# A nanobody against the helical flank of an ABM domain

A phenylalanine stands out on this target, an ABM domain-containing protein from Alphaproteobacteria: its ring sits between an alanine-rich helical stretch and the neighbouring strands.

Target sequence: MTTGSKAEVHVVAVLKARPGKGAALLEALEAIIPAVRREDGCIRYELTVDRADADRAVMLEVWRDEAALGRHETAAPFVSLAACFDELLAEPVALLKLQHRM

Starting nanobody (VHH): EVQLVESGGGLVQPGGSLTLSCAASGSVSSIILRAWYRQAPGKKRELVAGINDADDTFYMDSVKGRFTISRDNAKNSVYLQMNSLRAEDTAVYYCAAITSRRPSKLYWGQGTLVTVSS

Predicted complex (target, then binder):
């Protein structure tokens, strides 16, 4: 029996904006969401914001497998976003790649 | 730790062609994607085309069928062949490199100007 969910990669990506750049970061993230959701192997791609810190955005992602995640990271939507990171981010993206348990 | 140098820009008539080149030096083995961006006067910089280390390519809609990105690993270079140029392609073109899957920044060249004018 094959269960596709065990190959799935869950991702939490934390993006901390530079002071004064929180709104611009959210706008840049929102701009790519529809295109990313159409990518082959994208199961979930959701933007959230820390209730206690408007400058801390968190992407909640689920990808069918590692290959789908890899293609996303060199696909046009993400590459367009990545061009803005030096201007917008206070620190490197903090990333957890997670295995679903229950 | 990656340096990028573009060349090949210039003045061209509508319908004409140009080839842009971008030579990379430094830590070139770390590059996982090479891309061209452009910025027209008064506009935001926009992604034009990209090529990754598996030779997967992508293009913005307005240039598909007219522009071709390619690379030559022996020369550590990426190229943009631009055909059927239009006035709206006038911009400064920038070469960019990505060296990690979730980068904090891209590496950029200094840009080369392309002017399409009748």
């Amino acid at each position: 029996m094959t269960t596709g969910s065990k190959a799935e990669v869950h991702v939490v990506a934390v993006l901390k904006a530079r002071p004064g750049k929180g709104a611009a970061l959210l706008e840049a993230l929102e701009a790519i969401i529809p295109a990313v959701r159409r990518e082959d192997g994208c199961i979930r791609y959701e933007l959230t914001v820390d209730r206690a810190d408007a400058d801390r955005a968190v992407m909640l992602e689920v990808w069918r497998d590692e290959a789908a995640l890899g293609r996303h990271e060199t696909a046009a939507p993400f590459v367009s976003l990545a061009a803005c990171f030096d201007e917008l981010l206070a620190e490197p993206v903090a990333l957890l790649k997670l295995q679903h348990r229950m | 730790e990656v340096q990028l140098v573009e060349s090949g820009g210039g003045l061209v008539q509508p319908g004409g062609s140009l080839t842009l080149s971008c030579a990379a030096s430094g830590s070139v083995s770390s590059i996982i994607l090479r891309a061209w961006y452009r910025q027209a006067p008064g506009k935001k910089r926009e992604l034009v085309a990209g090529i990754n280390d598996a030779d997967d390519t992508f293009y913005m809609d307005s240039v598909k069928g007219r522009f071709t990105i390619s690379r030559d690993n022996a020369k550590n270079s990426v190229y943009l062949q631009m055909n059927s140029l239009r006035a709206e392609d006038t911009a400064v073109y920038y070469c960019a490199a990505i060296t990690s899957r979730r980068p904090s920044k891209l590496y950029w060249g200094q840009g080369t100007l392309v002017t399409v004018s009748s």

Numbering is sequential along each chain, with no antibody scheme. The phenylalanine is target F78, which the binder approaches with CDR3. CDR1 and CDR2 meet target T74, while the framework lies against target A76, V79, S80 and A83.

All structures and binding changes here come from computer prediction, not from experiments. Each step mutates the best design so far, called the reference, and its mutations are dropped unless stated otherwise.

## CDR3 along the helix

Step 1 is L106→Y, at a CDR3 leucine resting on target A82 and A83. The variant ranks far lower. Tyrosine reaches the same alanines, but binder I98 loses target V79 and binder R101 loses target E73, suggesting that the larger ring displaces the rest of the loop.

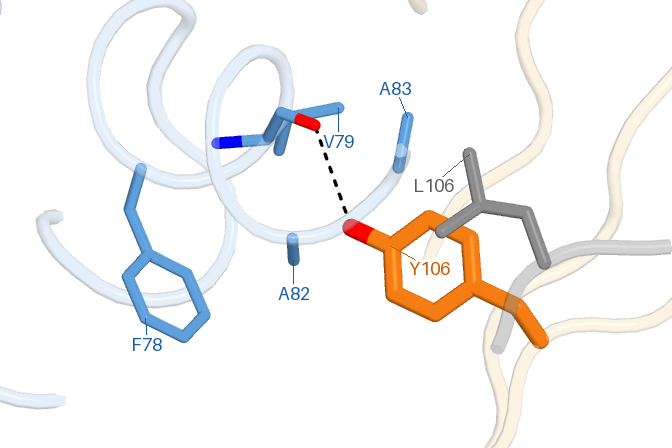
L106→Y beside target F78, V79, A82 and A83, with the old side chain gray, the new one orange and target residues blue. These views use one predicted model apiece and draw its polar contacts as dashes; the discussion ignores those that don't recur across predictions.

Step 2 makes F58→Y + R102→F. The CDR2 phenylalanine covers target A75, A76 and V79; the CDR3 arginine forms salt bridges with target E61 and E73 and lies against F78 and L95. The pair is predicted to be very harmful. No reliable pose emerges, so neither the added hydroxyl nor the lost charge can be singled out.

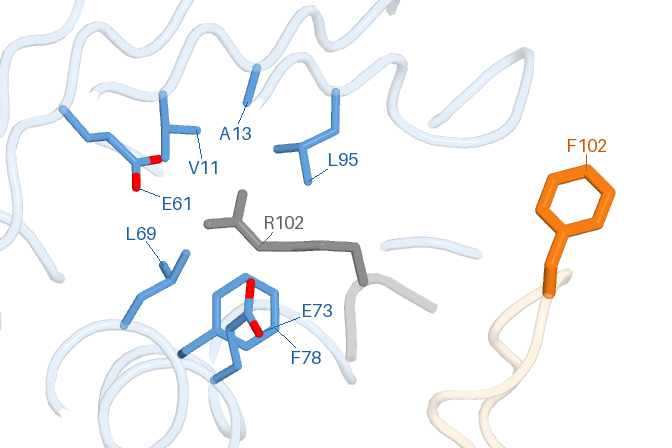
R102→F laid onto the earlier pose, near target E61, E73, F78 and L95.

Step 3, S104→G, changes a serine that touches target P92 and shares a backbone hydrogen bond with target D86. This is a better predicted binder and becomes the reference. The pose shifts, leaving glycine just grazing target F78, A82 and F85. Binder I98 and R101 loosen their contacts, and binder R102 loses its bridge to target E61. These losses do not explain the gain; perhaps glycine's flexibility lets the loop settle with less strain.

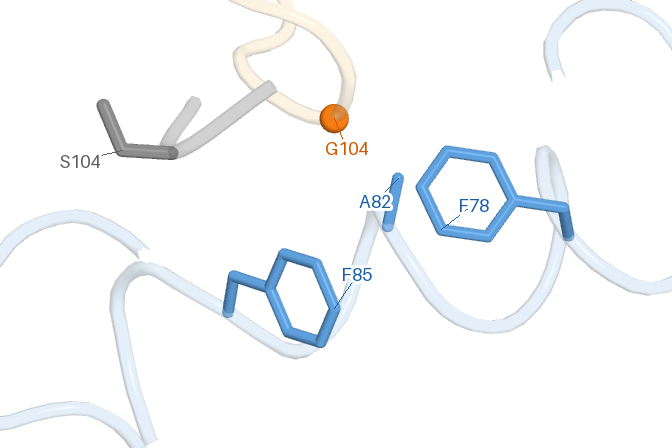
S104→G near target F78, A82 and F85, with the old binder laid onto the new pose.

## Around target T74

Step 4 pairs L33→H + G104→L. The CDR1 leucine sits on target T74 and V79, while the glycine skims F78, A82 and F85. The result ranks far lower and cannot be placed with confidence. A polar ring may suit the valine poorly, or leucine may crowd CDR3.

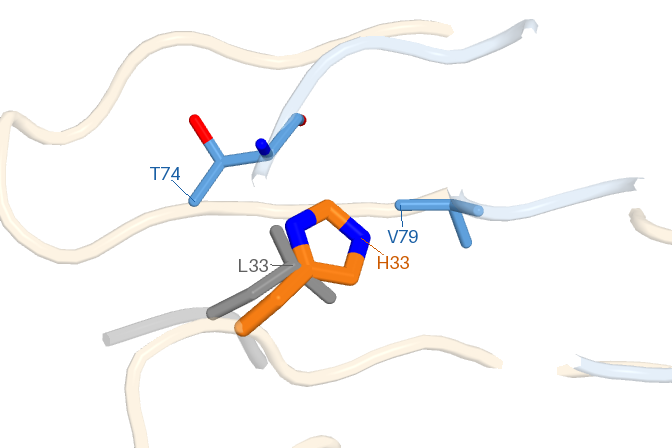
L33→H beside target T74 and V79.

In step 5, N52→V replaces a CDR2 asparagine that touches target T74 and hydrogen-bonds to it. The mutation is expected to hurt badly. There is no trustworthy pose to inspect, but valine's side chain cannot form that bond, which is the likeliest cause.

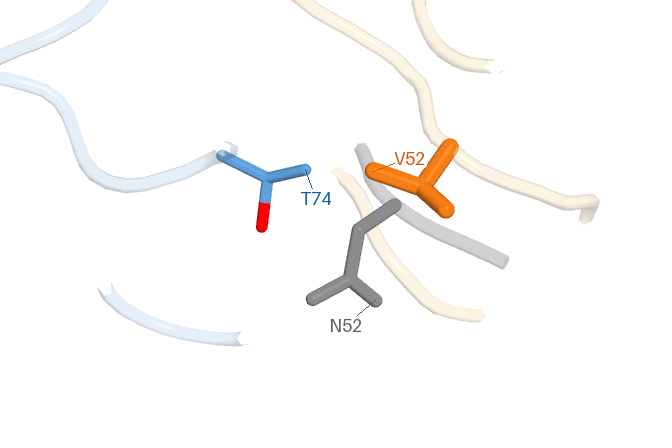
N52→V beside target T74.

## The CDR3 and CDR2 loops

Step 6 combines I98→R + P103→Y + K105→P in CDR3. The isoleucine brushes target E73 and V79, the lysine brushes D86, and the proline now has no steady partner. This is a much poorer predicted binder. In a shifted pose, arginine hydrogen-bonds to the backbone of target E73, and tyrosine meets target F78, V93 and L95. The new contacts may be outweighed by burying a charge or by stiffening the loop at position 105.

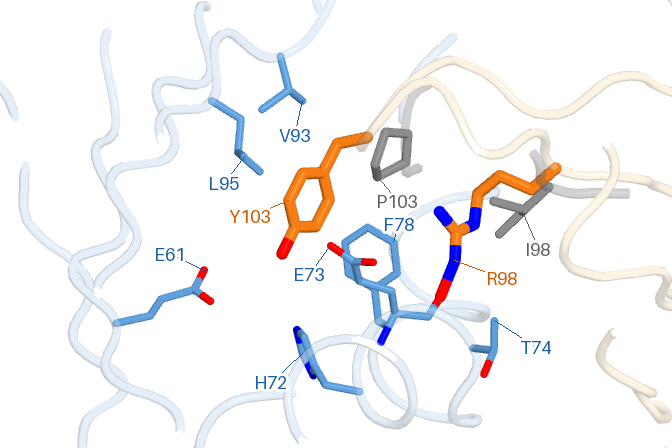
I98→R + P103→Y near target E73, F78, V93 and L95.

Step 7, A54→D, alters a CDR2 residue with no lasting target contact. It is predicted to be harmless, ranking about level, and the reference stands. Aspartate finds no partner either, so its charge presumably stays in solvent.

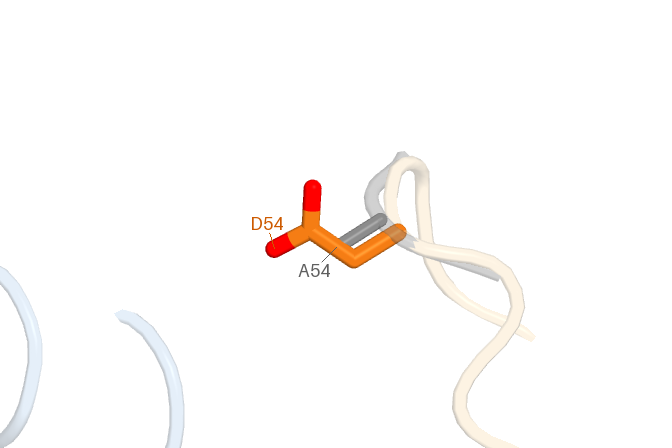
A54→D, with no target residue close enough to draw.

Step 8 tries F58→L + K105→V + L106→M. The old residues respectively cover target A75, A76 and V79, graze D86, and rest on A82 and A83. Together the mutations rank far lower. Methionine keeps both alanines and valine grazes target P92, but the new leucine misses target V79, and framework L47 loses target S80. Thinner packing along the helix may contribute.

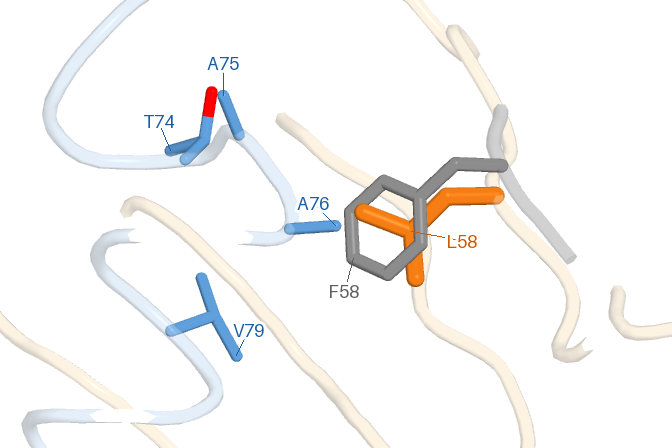
F58→L beside target T74, A75, A76 and V79.

Step 9 is G104→V + K105→N, where glycine lightly touches target F78, A82 and F85 and lysine just reaches D86. The change is expected to hurt considerably. Valine settles on target F78 and binder I98 regains target V79, but asparagine holds nothing and binder L106 leaves target A82. A branched residue may restrict a backbone shape that glycine allows.

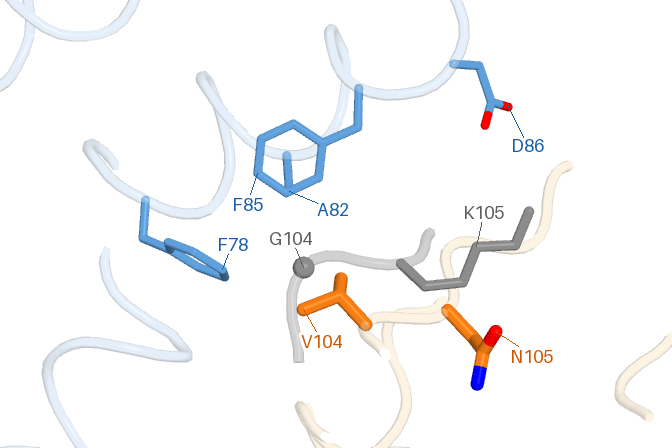
G104→V + K105→N near target F78, A82, F85 and D86.

## CDR1 and its neighbours on the helix

Step 10 makes I32→Q + L33→Y. Both old side chains lean on target T74, and the leucine also on V79. The variant ranks far lower, with no dependable pose. Exchanging two aliphatic groups for an amide and a bulky ring plausibly spoils a close fit.

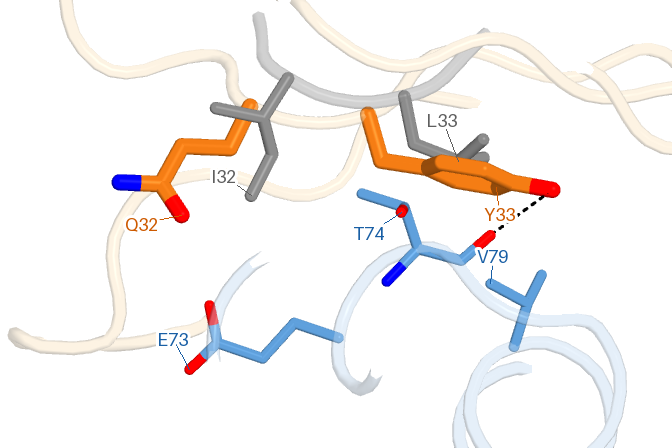
I32→Q + L33→Y near target E73, T74 and V79.

Step 11, I32→N + L33→Q + G104→F, changes the same pair over target T74 and V79, plus the glycine near F78. The combination is predicted to be harmful. Asparagine only grazes target T74, while glutamine keeps leucine's contacts and bonds to the threonine's backbone. Phenylalanine meets target E73 and F78, and other gains include a salt bridge from binder R101 to target E73. The contacts alone do not explain the decline, though stripping water from two amides could be costly.

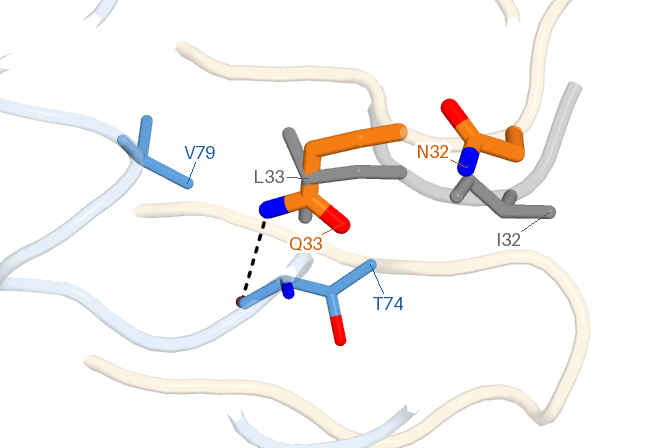
I32→N + L33→Q beside target T74 and V79.

In step 12, N52→S + F58→V shortens both the hydrogen-bond partner of target T74 and the side chain covering A75, A76 and V79. A much poorer predicted binder results, and its placement is uncertain. Both replacements may be too short to reach the helix.

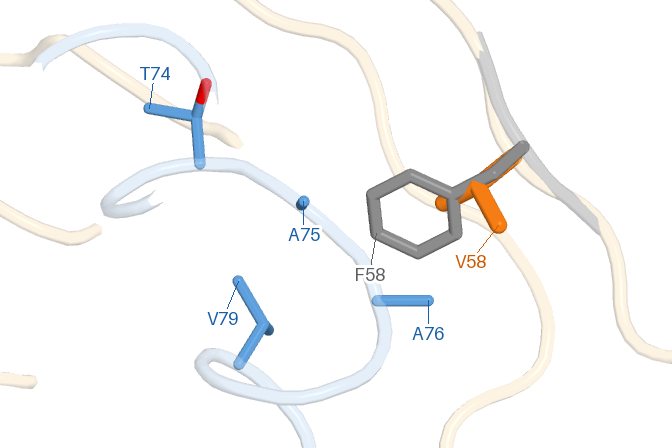
F58→V laid onto the earlier pose, near target T74, A75, A76 and V79.

## Between the helix and the strands

Step 13 brings L33→Q + P103→Y + G104→M. Leucine contacts target T74 and V79, proline has no stable contact, and glycine skims the helix around F78. The design ranks far lower. The pose moves: tyrosine meets target P92 and A94, methionine meets F78 and L95, and CDR3 forms backbone hydrogen bonds with target V93 and L95. Meanwhile binder I32, L47 and L106 lose target T74, S80 and A83 respectively, so the strand contacts seem to come at the helix's expense.

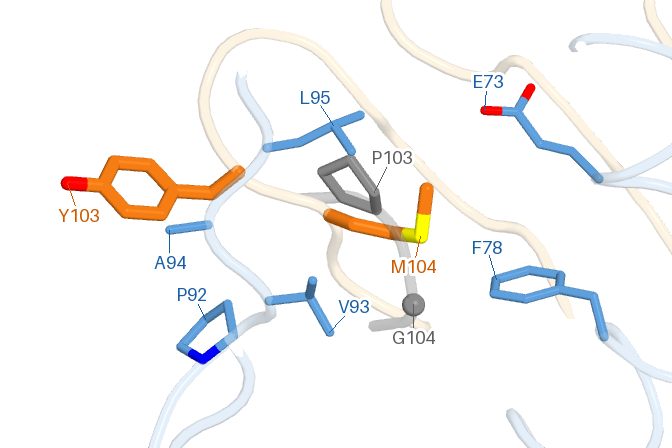
P103→Y + G104→M near target F78, P92, V93, A94 and L95, with the old binder laid onto the new pose.

Step 14 brings T57→I + R102→Y + P103→Y, at one CDR2 and two CDR3 positions with no steady target contact in the reference. The set is predicted to be helpful, and all three are carried forward. Only binder Y103 gains consistent contacts, with target E73, F78, V93 and L95. A broad ring should suit this largely nonpolar patch, but it cannot take sole credit: the same mutation appeared in steps 6 and 13, so context evidently matters.

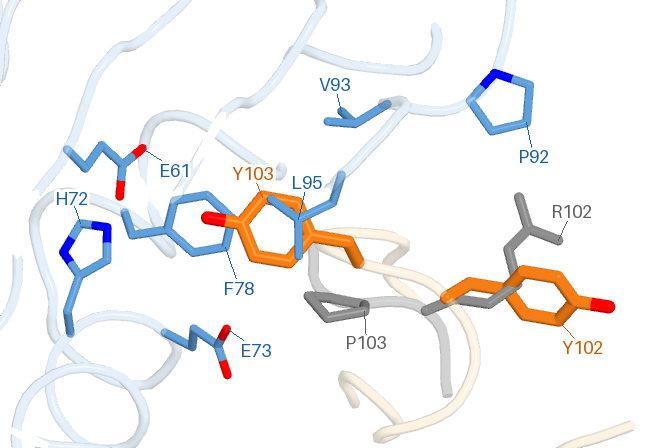
R102→Y + P103→Y near target E61, H72, E73, F78, V93 and L95.

## CDR2 and the adjoining loops

Step 15 is L33→Y + N52→L. The leucine touches target T74 and V79, and the asparagine hydrogen-bonds to T74. The pair is expected to hurt greatly and yields no convincing pose. As in steps 10 and 5, excess bulk and a missing hydrogen bond are the suspects.

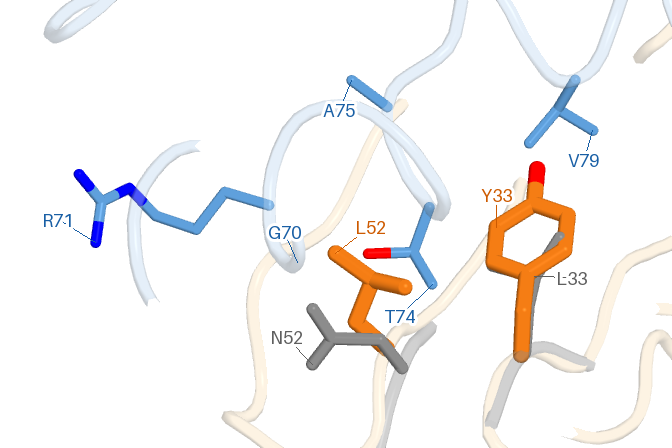
L33→Y + N52→L laid onto the earlier pose, near target R71, T74, A75 and V79.

Step 16, D53→N + R101→E, changes charges in CDR2 and CDR3 at residues without persistent target contacts. It ranks higher and becomes the reference. Neither new residue engages the target, yet binder Y102 now touches target V11 and hydrogen-bonds to target E61, and binder I98 returns to target V79. Binder F58 and Y103 give up target A75 and E73 respectively. The effect looks indirect, perhaps a reseating of CDR3, and cannot be assigned to either mutation.

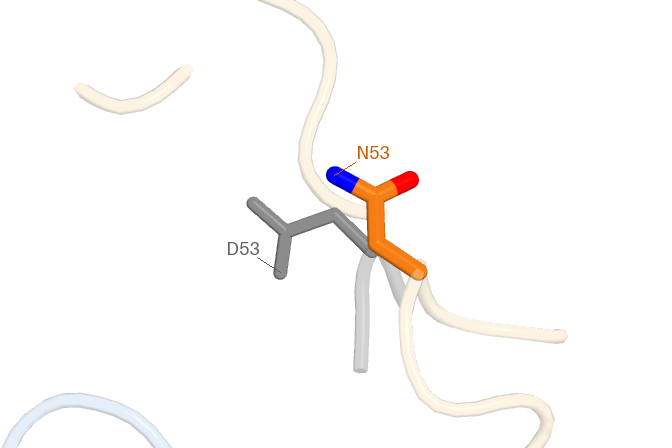
D53→N, with no target residue close enough to draw.

## Around target E61 and F78

Step 17, I57→T + Y102→R + Y103→P, restores three starting residues. The isoleucine has no steady contact. Binder Y102 by now nestles among target V11, L69, E73, F78 and L95, hydrogen-bonding to E61 and H72. Binder Y103 lies against target A13, F78, F85, V93 and L95 and also bonds to E61.

The reversal ranks far lower. Arginine touches only target P92, proline only target E73, and binder I98 loses target V79. This supports the idea that the tyrosines fill a nonpolar pocket while satisfying its glutamate, although position 57 changes too.

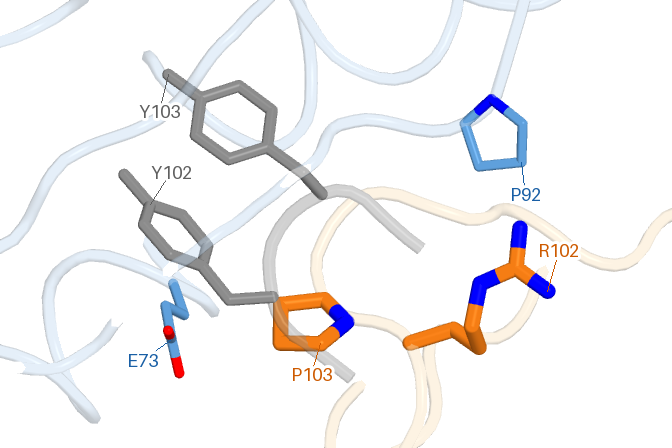
Y102→R + Y103→P near target E73 and P92, with the old binder laid onto the new pose.

## The helical face from target T74 to A83

Step 18 makes L33→M + F58→I, where leucine covers target T74 and V79 and phenylalanine covers A76 and V79. The ranking is essentially unchanged, and the reference stays. Methionine keeps both contacts, probably because it is flexible and similarly nonpolar. Isoleucine keeps only target A76, and binder L47 loses target S80, so the similar losses in step 8 are unlikely to explain that result alone.

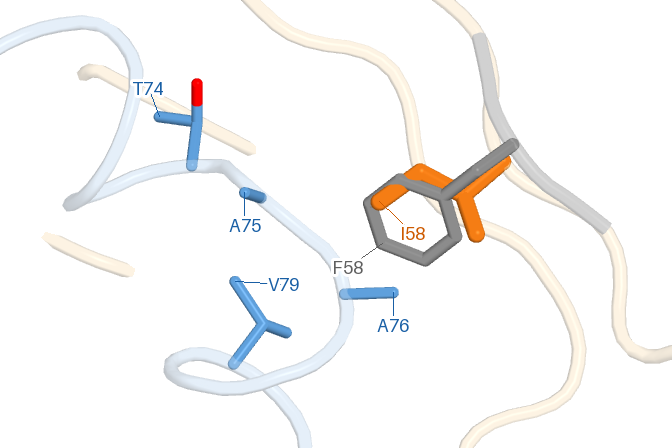
F58→I beside target T74, A75, A76 and V79.

Step 19 combines N52→H + F58→H + L106→V. The old residues respectively bond to target T74, cover A76 and V79, and span A82 and A83. This is predicted to be very harmful. Binder H52 touches target T74 without the hydrogen bond, H58 keeps only target A76, V106 keeps only target A82, and binder L47 loses target S80. The missing bond fits step 5, though all three mutations may contribute.

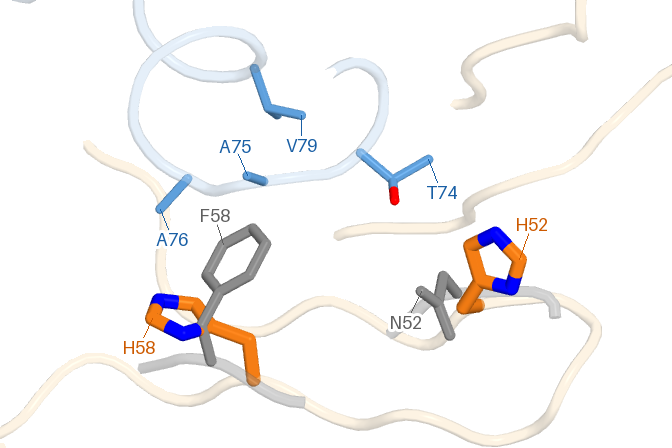
N52→H + F58→H beside target T74, A75, A76 and V79.

## The whole interface

The best design is the reference from step 16, a far better predicted binder than the start, with a confidently modelled interface. It carries D53→N + T57→I + R101→E + R102→Y + P103→Y + S104→G.

Final sequence: EVQLVESGGGLVQPGGSLTLSCAASGSVSSIILRAWYRQAPGKKRELVAGINNADDIFYMDSVKGRFTISRDNAKNSVYLQMNSLRAEDTAVYYCAAITSEYYGKLYWGQGTLVTVSS

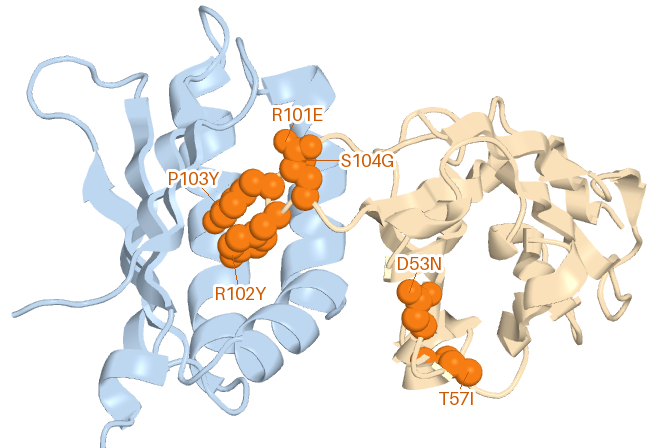
The final complex, with the target pale blue, the binder pale orange and side chains that differ from the start as orange spheres.

The predictions favor a binder that holds the helix while reaching the pocket beside target F78. In the pocket they favor tyrosines at binder 102 and 103, offering rings to the nonpolar walls and hydrogen bonds to target E61, with glycine next door at 104. Binder N53 and E101 appear to help indirectly as a pair.

On the helix they favor binder N52 bonded to target T74, isoleucine at 32, leucine or methionine at 33, phenylalanine or isoleucine at 58, and leucine at 106. Binder I98 and framework Y37, L47 and W108 complete this face, with Y37 bonded to the backbone of target V79; those framework positions were never varied.

The clearest things to avoid are losing the hydrogen bond at binder 52 and placing tyrosine at 106. Polar or aromatic residues at 33 and larger ones at 104 are also disfavored, though that evidence comes mostly from combined mutations. Extra contacts are not expected to help if they pull the binder off the helix.